Engineer: This site on the target, an RNA-binding protein, has a nonpolar patch bordered by acidic side chains. How does a nanobody cover the patch while satisfying the charges?

The target sequence is MVKPSGFLNEHLDEKVELLLKDGSTIEGTLIGYDDHMNLVLEDSEEKKKDKHRRIGTIVLRGNNVVTINPA

The starting nanobody is QVQLVESGGGLVQPGGSLRLSCAASGISLSNKITGWYRQAPGKQRELVARSAFGGFKFYADSVKGRFTISRDNDKSTVYLQMNSLKPEDTAVYYCNIREPRTGGKPKINSWGQGTQVTVSS

Analyst: All the structures and outcomes here are model predictions, untested by experiment. Numbering runs sequentially along each chain, without an antibody scheme. The binder's Ile33 in CDR1 and Phe53 and Phe56 in CDR2 cover the target's strands around Ile31, Val40 and Thr57. Its Arg50 and Arg98 form salt bridges with target Asp13 and Glu42, respectively.

Engineer: Should the binder substitutions Arg50→Lys, Phe56→Tyr, Phe58→Leu and Gly104→Asn make it bind worse?

Analyst: Yes, it is predicted to bind far worse, with no reliable pose. The step alters the Asp13 partner and two CDR2 rings that cover target Val40, Leu12 and Tyr33, so no single substitution can be blamed.

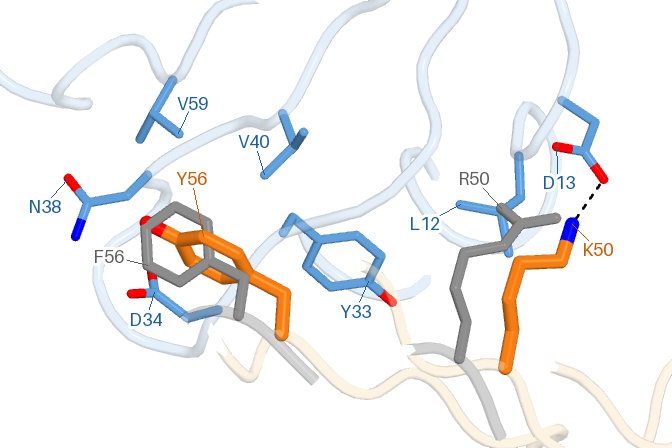
Phe56→Tyr and Arg50→Lys, old side chains gray and new ones orange, with target residues including Asp13 and Val40 in blue. The close-ups each come from a single predicted structure, whose polar contacts are dashed; the text goes by what most predictions agree on, which may be fewer bonds.

Engineer: Is Arg50→Trp with Arg101→Tyr stronger or weaker than the starting design?

Analyst: Much weaker in the prediction, and its placement is uncertain. Arg101 in CDR3 originally lies against target Glu42 and Asp43, so removing both arginines probably suits this acidic surface poorly.

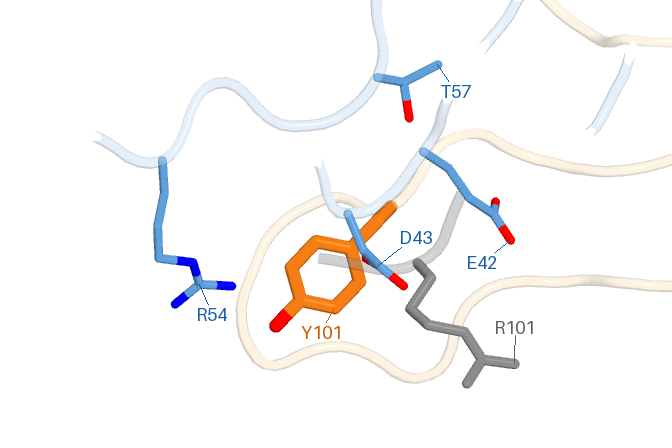
Arg101→Tyr beside target Glu42 and Asp43.

Engineer: If I introduce Ile33→Asp alone, does predicted binding go down?

Analyst: Yes, it drops steeply, and no dependable pose emerges. Binder Ile33 rests on target Ile31, and a carboxylate there would probably lose water without gaining a partner.

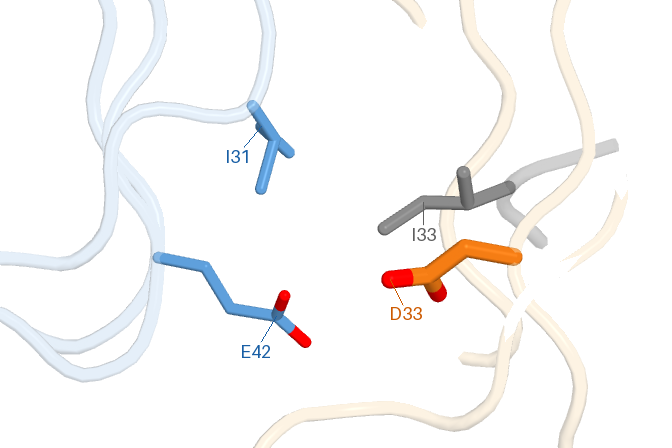
Ile33→Asp near target Ile31 and Glu42.

Engineer: I'm tempted to drop Phe58→Trp. Would I miss a better binder?

Analyst: No, it should bind about the same, so Phe58 stays. The larger CDR2 ring still touches target Leu12 and Tyr33 and adds a hydrogen bond to Asn9, but the extra contact brings no clear benefit.

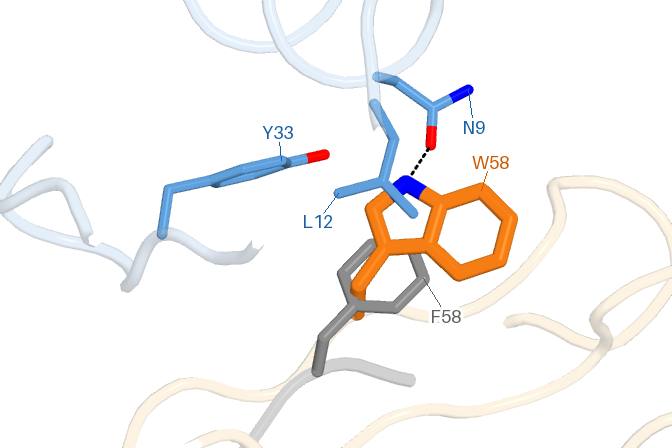
Phe58→Trp with target Asn9, Leu12 and Tyr33.

Engineer: We're deciding what to keep. Should Arg50→Ala, Arg98→Leu, Pro100→Val and Arg101→Ala together bind worse?

Analyst: Yes, far worse by prediction, without a settled pose. Nonpolar side chains cannot replace the salt bridges to target Asp13 and Glu42, which is a likely cause.

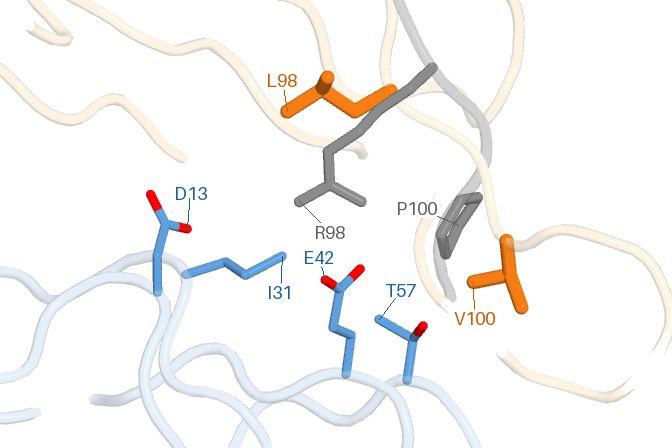
Arg98→Leu and Pro100→Val, overlaid on the earlier pose near target Glu42 and Thr57.

Engineer: Is Arg50→Tyr by itself stronger or weaker?

Analyst: Predicted to be weaker, with its position unresolved. Arg50, in CDR2, pairs with target Asp13, lies against Ile31 and hydrogen-bonds to that residue's backbone. A neutral ring seems unable to do all three.

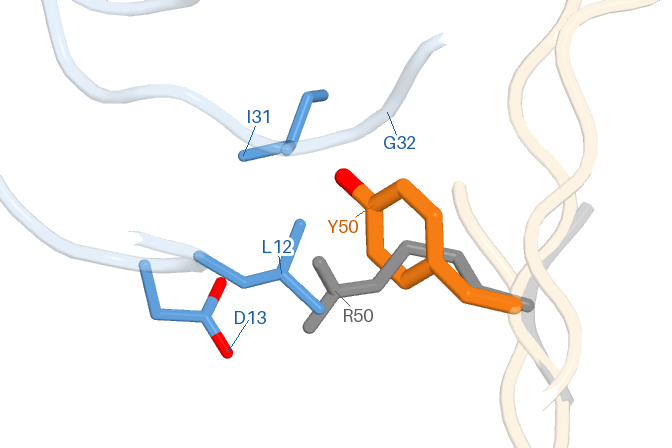
Arg50→Tyr, overlaid on the earlier pose near target Asp13 and Ile31.

Engineer: With Arg50→Glu, Phe56→Tyr, Lys57→Trp and Thr102→Arg, does binding go down?

Analyst: Yes, computed binding falls sharply, leaving no trustworthy new contacts. Glutamate puts a negative charge where arginine meets target Asp13. Repulsion is plausible, though the other substitutions may contribute.

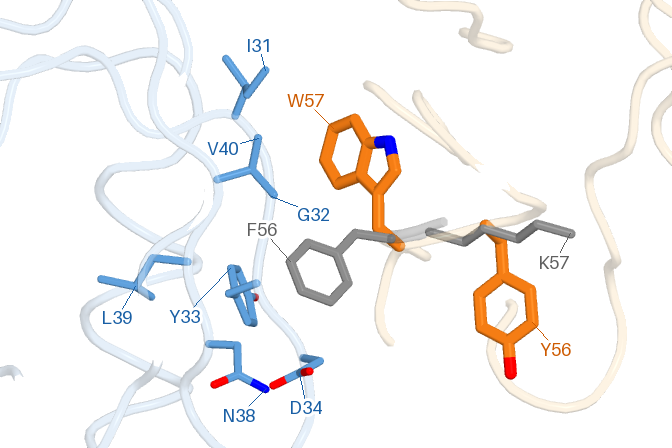
Phe56→Tyr and Lys57→Trp, overlaid on the earlier pose near target Tyr33, Asn38 and Val40.

Engineer: Would skipping Ile33→Lys with Ala52→Pro mean missing a better binder?

Analyst: No, predicted binding declines greatly, and the pose is uncertain. Lysine brings charge to the nonpolar contact with target Ile31, while proline replaces a CDR2 alanine that only grazes Ile31 and Val40. This step cannot separate their effects.

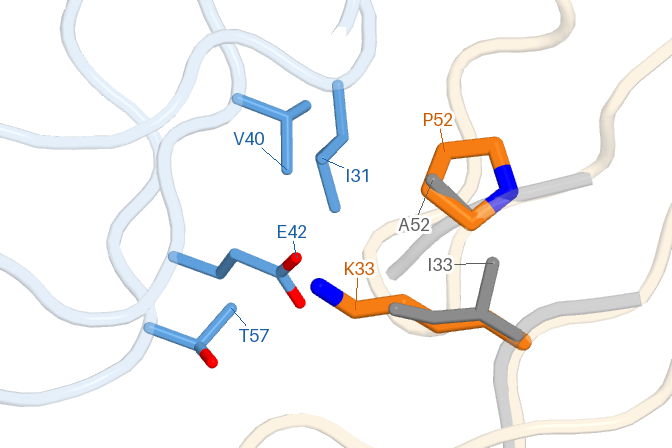
Ile33→Lys and Ala52→Pro, overlaid on the earlier pose near target Ile31 and Val40.

Engineer: Should Gly103→Arg bind worse than the best design so far?

Analyst: No, it is expected to be about the same, so the starting design stays. Both residues hydrogen-bond to target Asp43 through their backbone, which may explain the tolerance. The new positive charge sits near target Arg54 and gains no salt bridge.

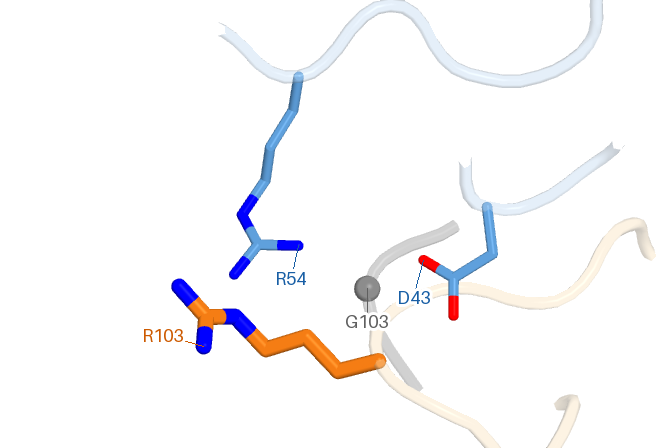
Gly103→Arg with target Asp43 and Arg54.

Engineer: Is Ala52→Pro on its own stronger or weaker?

Analyst: Stronger in the prediction, and it becomes the best design so far. Proline settles against target Ile31 and Val40, which alanine hardly reaches, and binder Phe53 gains contact with Val40. Better filling of the patch is the likely reason. This also points to Ile33→Lys as the problem in the earlier pair.

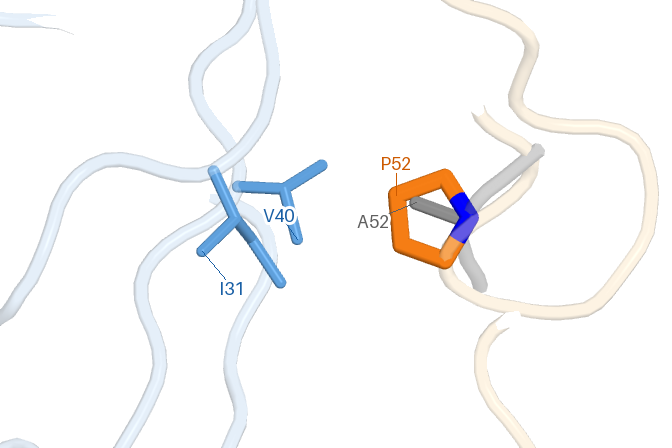
Ala52→Pro beside target Ile31 and Val40.

Engineer: If I add Phe53→Leu, Phe56→Trp, Arg101→Ser and Gly103→Ala to that, does binding go down?

Analyst: Yes, modelled binding drops a long way, with no convincing pose. The two phenylalanines cover target Val40 and its neighbours, and Arg101 now forms a salt bridge with Glu42. Disturbed shape and lost charge could both matter.

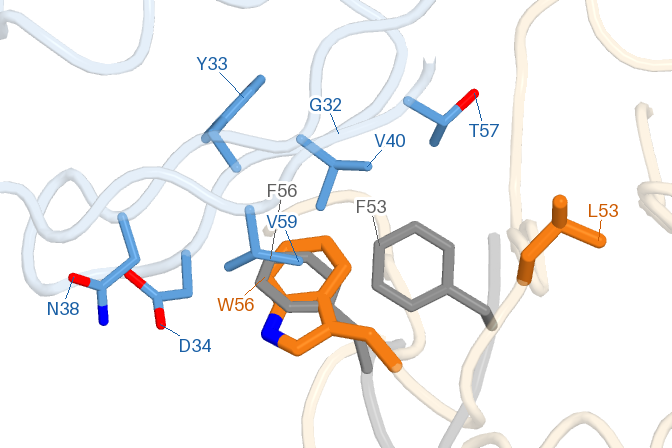
Phe56→Trp and Phe53→Leu near target Tyr33, Val40 and Val59.

Engineer: I'm tempted to leave out Arg50→Phe. Would I lose a better binder?

Analyst: No, it should bind far worse, and it cannot be placed reliably. Phenylalanine offers neither the charge for target Asp13 nor a side-chain donor for the Ile31 backbone.

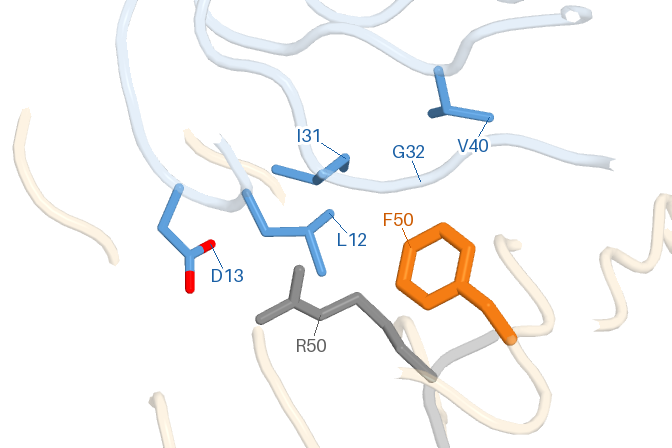
Arg50→Phe near target Asp13 and Ile31.

Engineer: Should Pro52→Val with Thr102→Asp bind worse than the best design so far?

Analyst: No, it is predicted to bind better, and both carry forward. Asp102 in CDR3 forms a salt bridge with target Arg54, despite lying near Asp43, which threonine only brushes. Val52 keeps the packing against target Val40 but not Ile31, and binder Phe53 loses its contacts with Val40 and Val59. The bridge may outweigh those losses, but neither substitution is isolated.

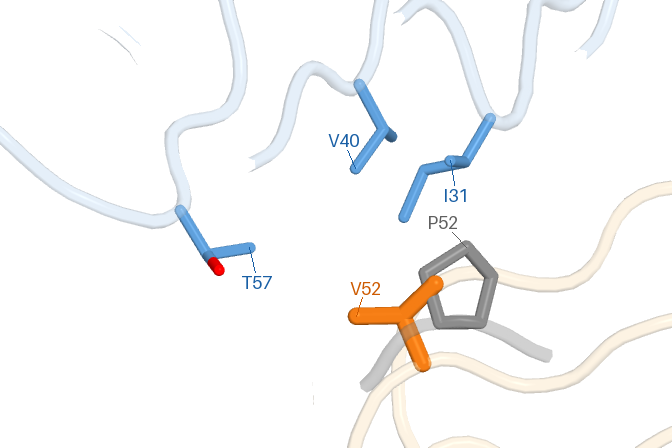
Pro52→Val with target Ile31, Val40 and Thr57.

Engineer: Does Phe58→Asn make that design stronger or weaker?

Analyst: Stronger, by prediction, so it is kept. Asparagine gives up the ring's contacts with target Leu12 and Gly32, but stays against Tyr33 and hydrogen-bonds to its backbone. Elsewhere, binder Ile33 and Val52 gain packing against target Ile31 as Arg50 loses it, and binder Lys64 loses its salt bridge to Asp35. The smaller polar residue may let the interface settle differently.

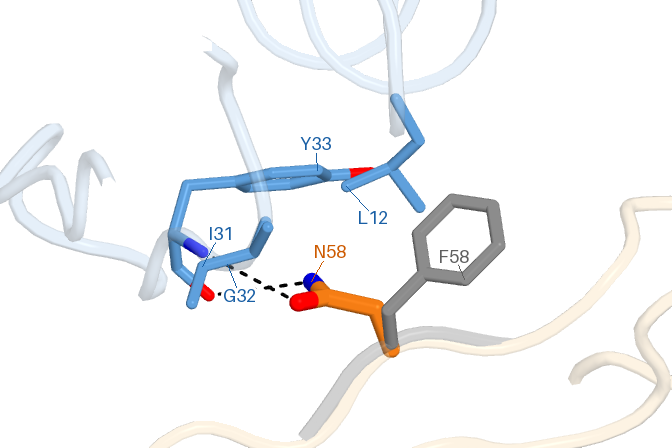
Phe58→Asn near target Leu12 and Tyr33, with the old binder overlaid on the new pose.

Engineer: So if I introduce Val52→Thr and Tyr59→Glu, does binding go down?

Analyst: Yes, predicted binding drops, and neither is kept. Thr52 holds on to target Ile31 but loses Val40. The backbone of Glu59 hydrogen-bonds to target Asn9, which tyrosine only skims, while binder Asp61 loses its own bond to Asn9. A hydroxyl on the nonpolar patch may be costly, though the glutamate could also be responsible.

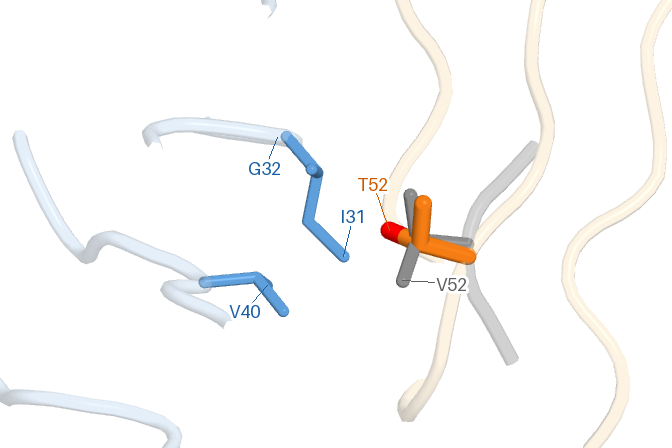
Val52→Thr beside target Ile31 and Val40.

Engineer: Would dropping the variant with Ile33→Val, Thr34→Val, Lys57→Ile and Gly104→Pro mean missing a better binder?

Analyst: Yes, keep it, as it is expected to bind better and becomes the best design so far. The changed residues' contacts don't explain why. Val33 touches target Ile31 less than isoleucine does, position 57 still only grazes target Tyr33, and positions 34 and 104 make no lasting contact. Binder Arg101 gains a hydrogen bond to target Thr29 and a salt bridge to Asp43, so an indirect effect on loop shape is possible.

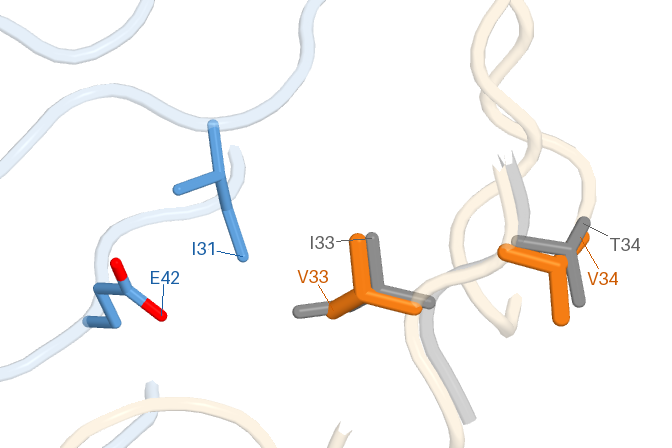
Ile33→Val and Thr34→Val with target Ile31 and Glu42.

Engineer: Should Val33→Trp, Arg50→Phe, Arg98→Asn and Arg101→Asp together bind worse than that?

Analyst: Yes, far worse in the prediction, with no clear pose. The three arginines supply salt bridges to target Asp13, Glu42 and Asp43. Losing them and facing acids with aspartate probably hurts, and the bulky tryptophan may too.

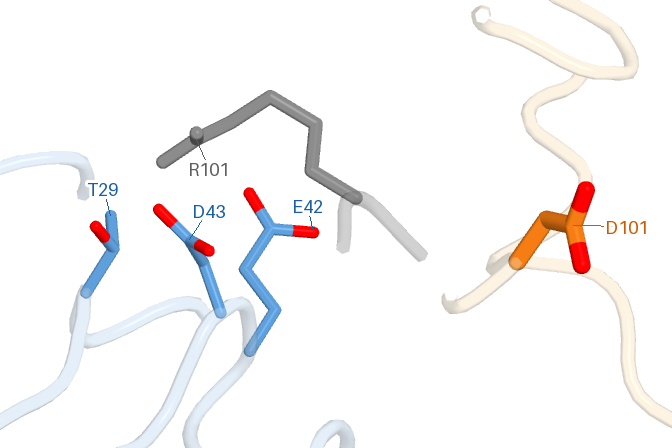
Arg101→Asp, overlaid on the earlier pose near target Thr29, Glu42 and Asp43.

Engineer: Which design comes out best overall?

Analyst: The one that differs from the start by Ile33→Val, Thr34→Val, Ala52→Val, Lys57→Ile, Phe58→Asn, Thr102→Asp and Gly104→Pro. It is predicted to bind far better than the start, with a confidently modelled interface.

Its sequence is QVQLVESGGGLVQPGGSLRLSCAASGISLSNKVVGWYRQAPGKQRELVARSVFGGFINYADSVKGRFTISRDNDKSTVYLQMNSLKPEDTAVYYCNIREPRDGPKPKINSWGQGTQVTVSS

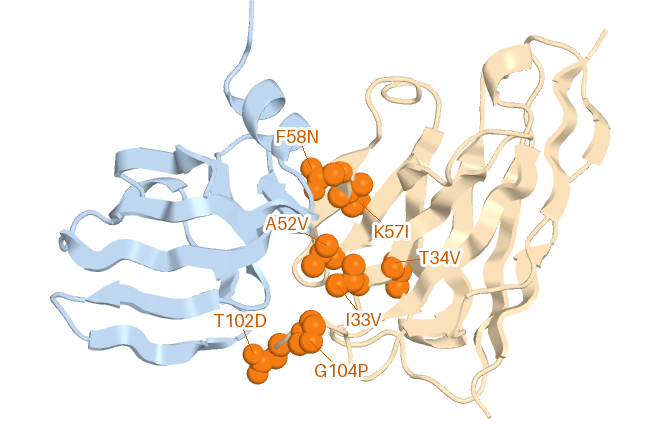
The final complex, with the target pale blue, the binder pale orange and side chains that differ from the start as orange spheres.

Engineer: So what does this target want from a binder?

Analyst: The predictions favor arginines facing its acids: binder Arg50 for Asp13, Arg98 for Glu42, and Arg101 for Glu42 and Asp43. The evidence is firmest for Arg50, since the others change only in combinations.

They also favor nonpolar cover over target Ile31, Val40 and Thr57, with isoleucine or valine at binder position 33, proline or valine at 52, and the phenylalanines retained at 53 and 56. At the edges, binder Asn58 suits the backbone of target Tyr33, and Asp102 pairs with target Arg54, though its separate contribution is unknown.

Avoid charge at binder position 33, replacing Arg50, or removing several arginines together. Extra bulk, such as tryptophan at 58 or arginine at 103, brings no predicted gain.